A glycine, the one residue with no side chain, leaves a shallow dip in a helix of this target, a chemoreceptor zinc-binding domain-containing protein from Alphaproteobacteria. The starting design, an 85-residue minibinder, laid its first helix across that spot.

Target sequence: MSTSFYVEEITAGIGAHGTWKMKLKTAITTASSDFKPSVVRCDDQCALGKWLHGSKIDAQTKLGMPYKVNKRVHAEFHECAARVLELALAGKAKDAQALLDGEFKERSEKVVRALNKWKGELLSSTKAA

Starting binder: MSEEERERLERQMNILAGRAMEQMAKYYPDEKELEEKENRVMGKFRAPPSENPAKFALEILKDRLSKEEYERFYRKLEELSRRFQ

Co-folded model of the target and the binder:
């Protein structure tokens, strides 16, 4: 798979990731959601997750640290997002908001940093540094 | 519009949002400063527009982007938004 496709998928992943805070905040406010925590917890159901787990990433890339780090931080983010949603649907708005503003924020920033680092490394290697 | 076309347009909007978020990191390298700006923009805009991270990011960047950079992002956002309705 060409490096430009990887860079585009990473960029799209960063963009799609940015909607999660608003989705969870709405769930906290309304104690309801179109998303089920069991589905949100799965790191292979969103577009980024389907790409990370799919066959369009070659086997050599899947052995590299950038892939392994991103797969791990993405999975940890989904686990945290599911926990926020569980608290919101249980009507525990104060606990859900605290998790959203604490651990969720930290994990969200970690996902973006890891994706940006991987993207930067891909762009550097194509420039024949 | 077909499901494939919708997915393609959504992917293009997500790419635009990702590029805008990269500019946020560039122009707001202090994470606490960025968080404060995000909160101000979020509190300022309570209107019911389409939920779109690219639009949110562009409002955050409005004060830091040059007029030319802002207009380039804005034109692309408008193009994609029209295709969604």
């Amino acid at each position: 798979m060409s490096t430009s496709f990887y860079v585009e998928e990473i960029t799209a992943g960063i963009g799609a990731h940015g909607t999660w805070k608003m989705k969870l905040k709405t769930a906290i406010t309304t104690a309801s959601s179109d998303f089920k925590p069991s589905v949100v917890r799965c790191d292979d159901q969103c577009a980024l997750g389907k790409w990370l787990h799919g066959s369009k990433i070659d086997a050599q890339t899947k052995l590299g640290m950038p892939y392994k780090v991103n797969k791990r931080v993405h999975a940890e983010f989904h686990e945290c997002a599911a926990r926020v949603l569980e608290l919101a649907l249980a009507g525990k708005a104060k606990d859900a908001q605290a998790l959203l503003d604490g651990e969720f924020k930290e994990r969200s920033e970690k996902v973006v940093r890891a994706l940006n680092k991987w993207k930067g490394e891909l762009l550097s290697s194509t420039k024949a540094a | 519009m077909s499901e494939e076309e919708r997915e393609r347009l959504e992917r293009q909007m997500n790419i635009l949002a990702g590029r805008a978020m990269e500019q946020m990191a560039k122009y707001y390298p202090d994470e606490k400063e960025l968080e404060e700006k995000e909160n101000r923009v979020m509190g300022k805009f309570r209107a019911p527009p389409s939920e779109n991270p690219a639009k949110f990011a562009l409002e955050i960047l409005k004060d830091r982007l040059s007029k030319e950079e802002y207009e380039r992002f804005y034109r692309k956002l408008e193009e994609l938004s029209r295709r969604f309705q």

Every structure and outcome here was predicted by computer, and none was measured.

At the start, binder Ala17 rested on that glycine, target Gly15. Binder Asn14 and Ile15 met target Ala12, binder Met21 lay against target Ile14 and Gly18, and salt bridges formed around them. Each mutant was compared with the template, the best design up to that point.

## Mutant 1: G18A

G18A was predicted to bind better than the starting design. Binder Gly18, in the first helix, had only grazed target Thr11, Ile14 and Gly15, whereas alanine packed against Thr11 and Ile14. The added methyl probably filled a small gap and steadied the helix. Elsewhere, binder Glu31 gained a salt bridge to target Lys105, and binder Asn39 a hydrogen bond to target Lys25. This mutant became the template.

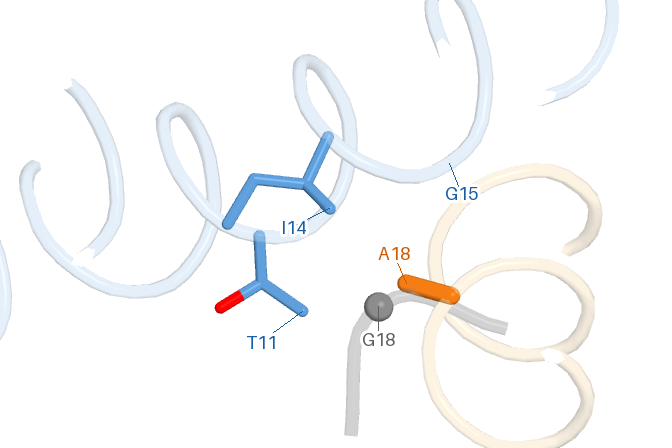
G18A beside target Thr11, Ile14 and Gly15, with the old side chain in gray, the new one in orange and target residues in blue. The close-ups each come from a single predicted structure, whose polar contacts are dashed; a bond that most other predictions lack is treated as absent in the text.

## Mutant 2: I15N

I15N ranked far worse and was dropped. Binder Ile15 had covered target Thr11 and Ala12, but with asparagine the binder could not be placed reliably. The methyl groups of those target residues likely suit a hydrocarbon partner better than a polar amide.

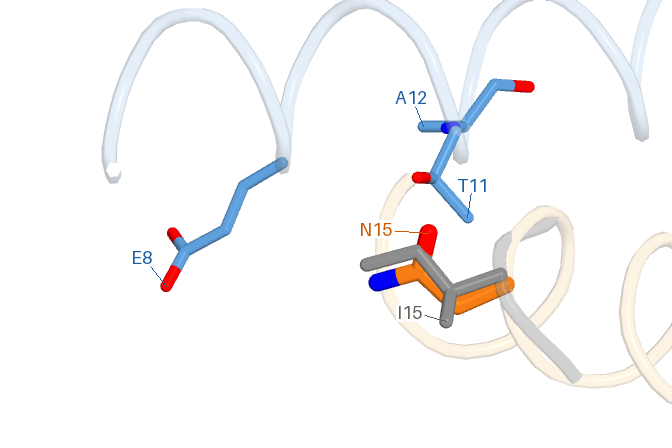
I15N with target Glu8, Thr11 and Ala12.

## Mutant 3: S50Y

With S50Y, the modelled interaction got stronger. Ser50, in a binder loop, had touched only target Lys23, while tyrosine also reached Thr26 and Phe35. A broad ring can lie against both a lysine's carbon chain and another aromatic, which may explain the gain. Tyr50 was carried forward.

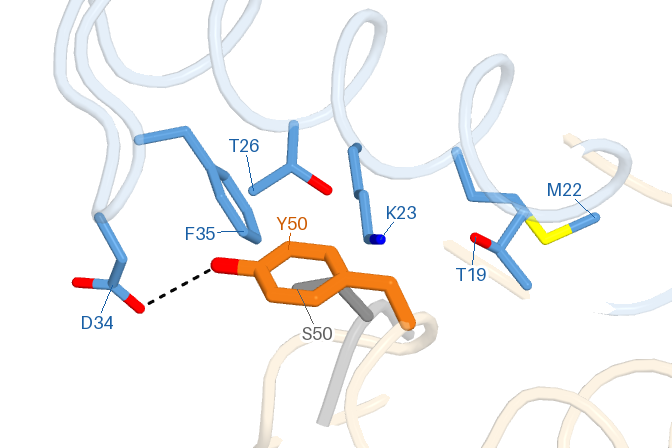
S50Y among target Met22, Lys23, Thr26, Asp34 and Phe35.

## Mutant 4: I15T

I15T was predicted to bind worse. In this template, binder Ile15 contacted target Glu8, Thr11 and Ala12, and threonine kept only Thr11. Threonine branches like isoleucine but is shorter and more polar, so it probably covered the patch less well. Although binder Tyr50 picked up target Met22, the template stayed as it was.

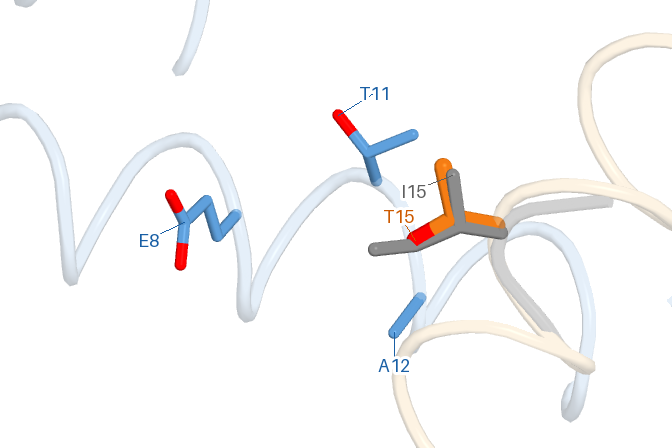
I15T facing target Glu8, Thr11 and Ala12.

## Mutant 5: N14Q

N14Q made the modelled interaction much weaker. Binder Asn14, in the first helix, had sat against target Ala12 and Ala16. Glutamine lost Ala16, though a salt bridge appeared between binder Glu22 and target Lys119. The longer, more flexible amide may have fitted poorly, but the contacts hardly explain so large a drop. The template kept Asn14.

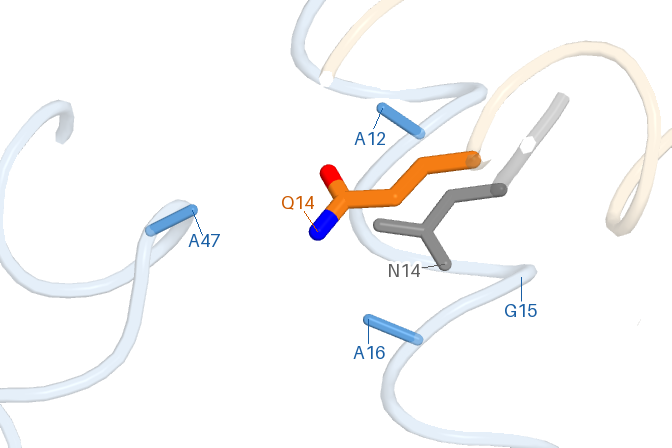
N14Q near target Ala12, Gly15, Ala16 and Ala47.

## Mutant 6: N14E

N14E ranked far worse and was discarded. Where binder Asn14 had met target Ala12 and Ala16, glutamate left no trustworthy model of the complex. Alanine side chains offer nothing to offset a negative charge, which is a plausible cause.

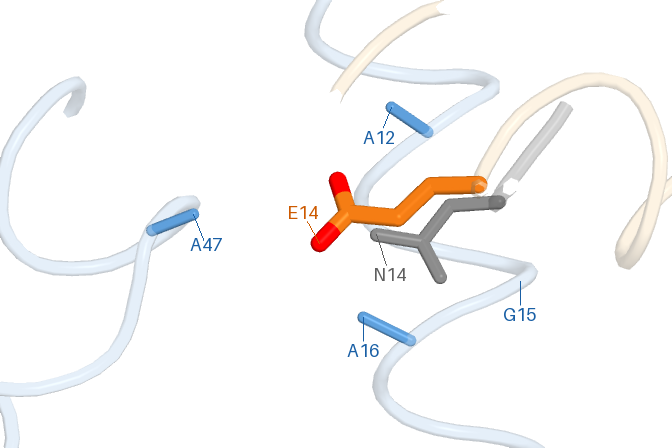
N14E with target Ala12, Gly15, Ala16 and Ala47.

## Mutant 7: E35Q

E35Q left the ranking about the same. Glu35, in the binder's second helix, had been close to the similarly charged target Asp101, and glutamine found no consistent partner. Binder Met21 gained packing on target Gly15, as did binder Glu31 on target Lys105. Removing the apparent repulsion brought no clear benefit, and the substitution was not kept.

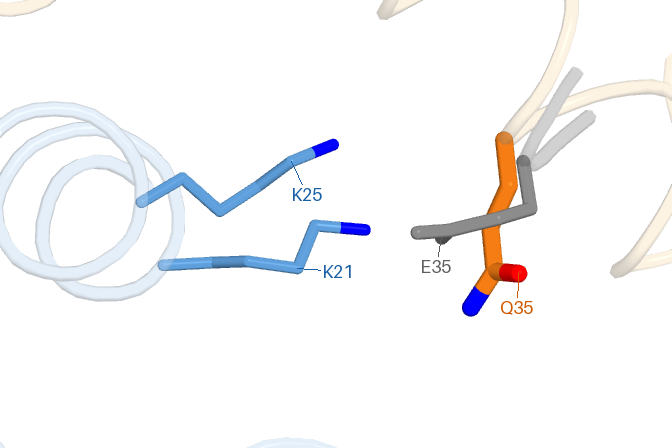
E35Q alongside target Lys21 and Lys25.

## Mutant 8: N14H+R19P+E38K

N14H+R19P+E38K was predicted to bind far worse. In the template, binder Asn14 touched target Ala12 and Ala16, binder Arg19 had no regular partner, and binder Glu38 formed a salt bridge with target Lys21. The mutant had no dependable docked position and was set aside. Proline could have distorted the first helix, and the new lysine could have repelled target Lys21, but this result could not separate the three substitutions.

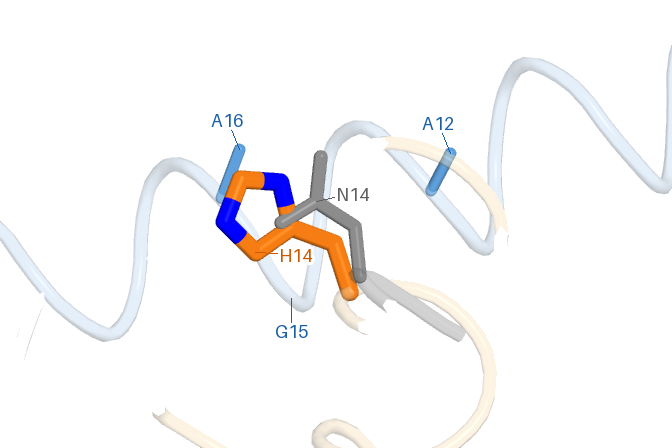
The N14H substitution by target Ala12, Gly15 and Ala16.

## Mutant 9: P49L

P49L weakened the modelled interaction. Binder Pro49 had just brushed target Met22, and leucine made no lasting contact. Next door, binder Tyr50 lost target Phe35, suggesting that the rigid proline helped shape the loop and position the tyrosine. Pro49 stayed.

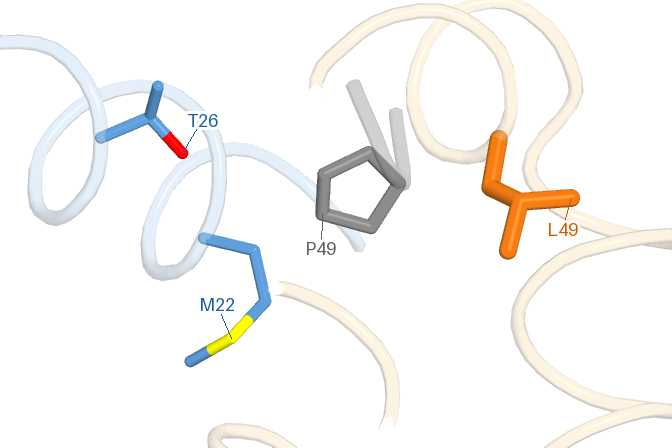
P49L near target Met22 and Thr26.

## Mutant 10: Y50R

Y50R ranked worse. Binder Tyr50 had packed against target Lys23, Thr26 and Phe35, while arginine lay against Asp34 and Phe35. A positive, flexible side chain was probably a poorer neighbor for target Lys23 than a neutral ring. The template retained tyrosine.

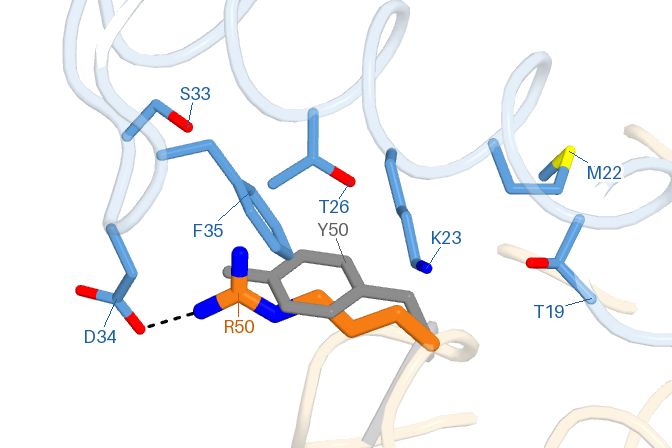
Y50R among target Lys23, Thr26, Asp34 and Phe35.

## Mutant 11: R19P

R19P on its own was predicted to bind far worse and was rejected. Neither arginine nor proline at binder position 19 held a target contact, and the mutant even gained some elsewhere, including a salt bridge from binder Arg11 to target Glu8. The likelier explanation lay in the backbone: proline cannot donate a helical hydrogen bond, and it sat directly beside binder Ala18. This substitution could have been enough to sink mutant 8.

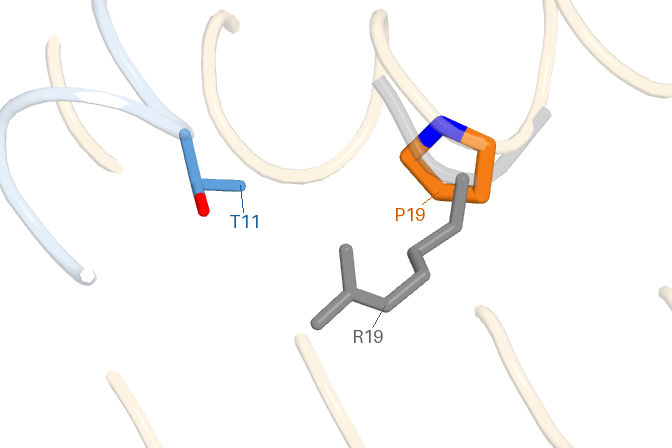
R19P with target Thr11.

## Mutant 12: A17L

A17L strengthened the modelled interaction. Binder Ala17 was by now only skimming target Gly15, and leucine settled against it, plausibly because a longer nonpolar side chain could reach into the dip. Contacts around target Met22 also shifted, with binder Tyr50 and Pro53 arriving and binder Met42 leaving. Leu17 joined the template.

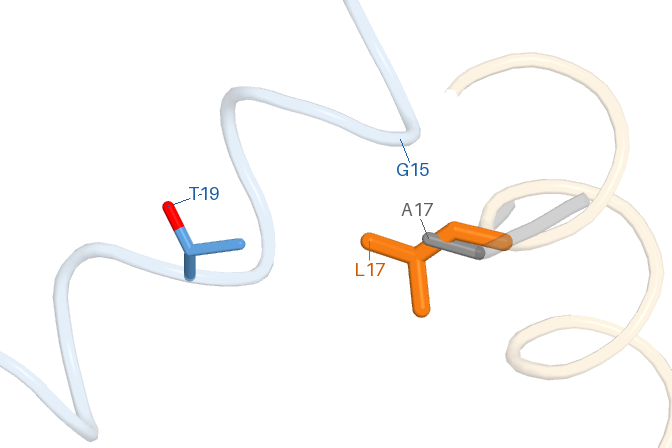
A17L opposite target Gly15 and Thr19.

## Mutant 13: Y27K

After Y27K, predicted binding was essentially unchanged. Neither tyrosine nor lysine at this position in the binder's first helix engaged the target, which probably explains why such different chemistry mattered so little. Tyr27 remained.

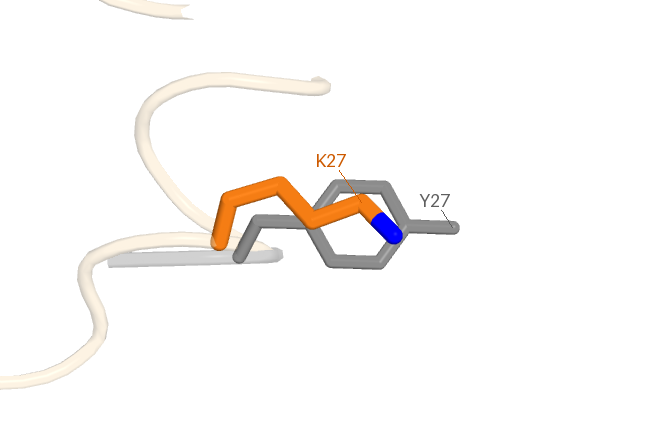
Y27K, with no target residue near enough to be drawn.

## Mutant 14: E7R+R11S+A25L

E7R+R11S+A25L ranked about level with the template and was not adopted. Binder Arg11 had formed a salt bridge with target Glu9, whereas serine made only glancing contact with Glu9 and Ala12. Binder position 7, previously unengaged, now put an arginine near the positive target Lys56, and binder position 25 stayed out of contact. The salt bridge seemed dispensable, although the substitutions could have offset one another.

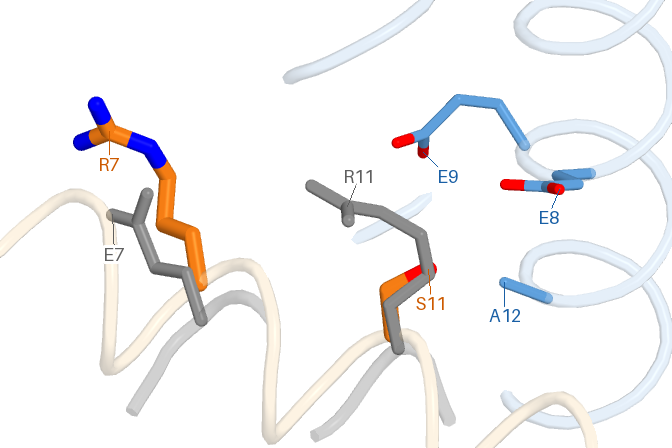
E7R+R11S with target Glu8, Glu9 and Ala12.

## Mutant 15: I15L

I15L was predicted to bind worse. Leucine kept binder Ile15's contacts with target Thr11 and Ala12 and added Glu8, so lost contacts were not the reason. Taken with the asparagine and threonine results, this suggested that the position favored isoleucine's particular shape as well as its nonpolar character. Ile15 stayed in place.

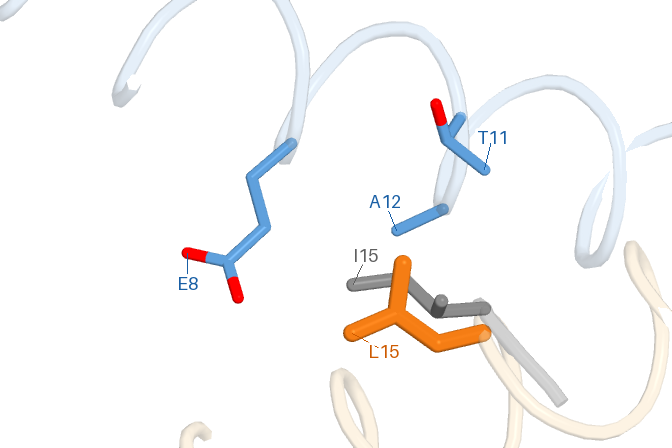
I15L beside target Glu8, Thr11 and Ala12.

## Mutant 16: N14Y+M21W+F56I

N14Y+M21W+F56I ranked better and became the template. Binder Tyr14 kept asparagine's contacts with target Ala12 and Ala16 and extended to Ala47. Binder Met21 had been touching only target Gly18, but tryptophan spread across Ile14, Gly15, Gly18 and Met22 and hydrogen bonded to the Gly15 backbone. In the binder's third helix, Ile56 met target Met22 just as phenylalanine had, and binder Met42 returned to that residue.

Glycines leave the backbone exposed, so a flat ring with a hydrogen bond donor looked well suited to this surface. Because the substitutions arrived together, however, none could be given the credit alone.

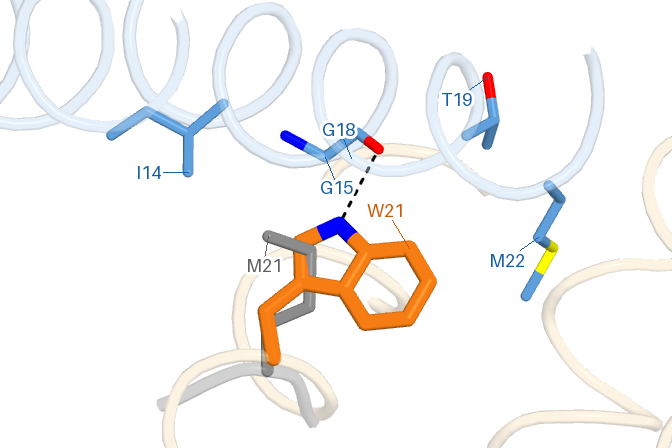
The M21W substitution with target Ile14, Gly15, Gly18, Thr19 and Met22.

## Mutant 17: L17T

With L17T, the modelled interaction got weaker. Threonine still touched target Gly15, as binder Leu17 had, but binder Met42 lost target Met22. Being shorter, more polar and less comfortable in a helix, threonine may have filled the dip less well. Leu17 was retained.

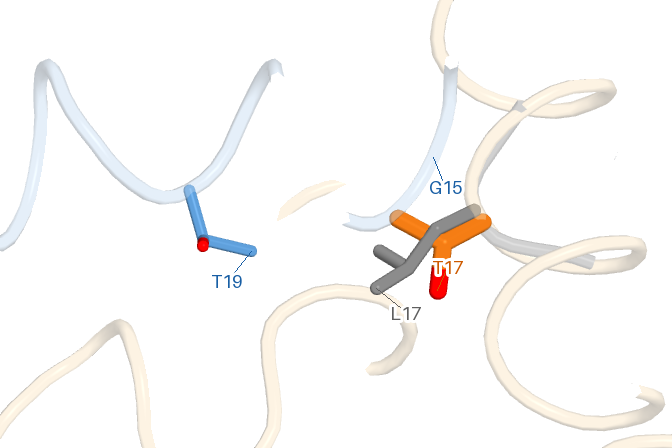
L17T facing target Gly15 and Thr19.

## Mutant 18: W21G

W21G was predicted to bind far worse and was not kept. Glycine gave up all of binder Trp21's packing on target Ile14, Gly15, Gly18 and Met22, along with the backbone hydrogen bond, though binder Tyr14 gained contact with target Gly15. The substitution probably both opened a gap and loosened the binder's helix.

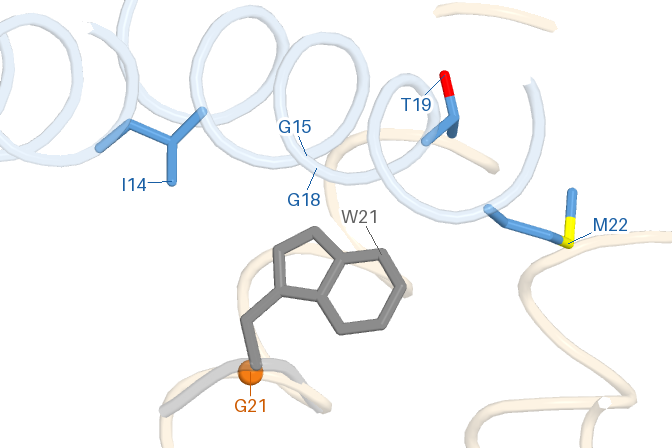
W21G near target Ile14, Gly15, Gly18 and Met22.

## Mutant 19: W21L

W21L ranked far worse, leaving the template unchanged. Binder Trp21 had spanned target Ile14, Gly15, Gly18 and Met22, but with leucine no convincing arrangement emerged. Leucine is nonpolar and favors helices, so the missing ingredient was likely tryptophan's broad ring, its hydrogen bond to target Gly15, or both.

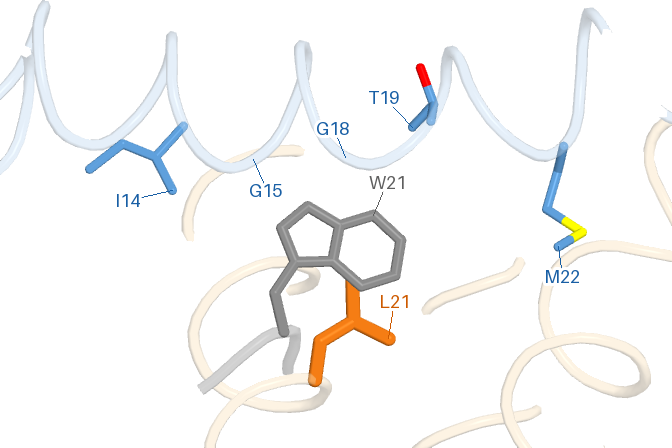
W21L alongside target Ile14, Gly15, Gly18 and Met22.

## The final design

The best design was mutant 16, which carried N14Y+A17L+G18A+M21W+S50Y+F56I. It ranked far better than the start, and its interface was predicted with confidence.

Final binder: MSEEERERLERQMYILLARAWEQMAKYYPDEKELEEKENRVMGKFRAPPYENPAKIALEILKDRLSKEEYERFYRKLEELSRRFQ

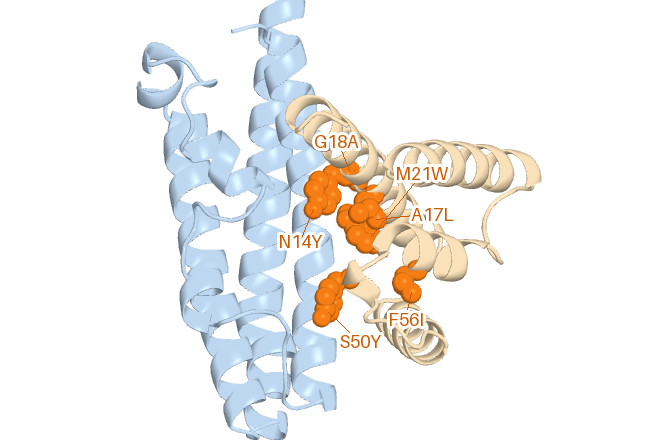
The final complex, with the target in pale blue, the binder in pale orange and side chains that differ from the start as orange spheres.

## What this target wants

The predictions favored a binder helix that set large side chains against the target's small Ala12, Gly15, Ala16 and Gly18. At binder position 21, tryptophan covered the glycines and bonded to the backbone, far outranking glycine and leucine. Leucine was preferred at position 17, isoleucine at 15, and alanine over glycine at 18. Position 14 accommodated tyrosine, although that substitution was never tested alone.

Farther along, the predictions favored an aromatic ring at binder position 50, with Pro49 beside it. In the final model, Tyr50 lay against target Met22, Lys23, Thr26 and Phe35 and hydrogen bonded to Asp34, while the binder's nonpolar Met42, Pro49, Pro53 and Ile56 gathered around target Met22. The binder's second helix supplied Glu35, Glu38 and Asn39 as polar partners for the target's Lys21 and Lys25. Evidence for individual charges was thinner, since mutants lacking binder Glu35 or Arg11 ranked about the same as their templates.

The binder choices that the predictions disfavored were glutamine or glutamate at 14, asparagine, threonine or even leucine at 15, threonine at 17, leucine at 49 and arginine at 50. They also went strongly against proline at 19, within the main contact helix, even though that position made no steady contact with the target.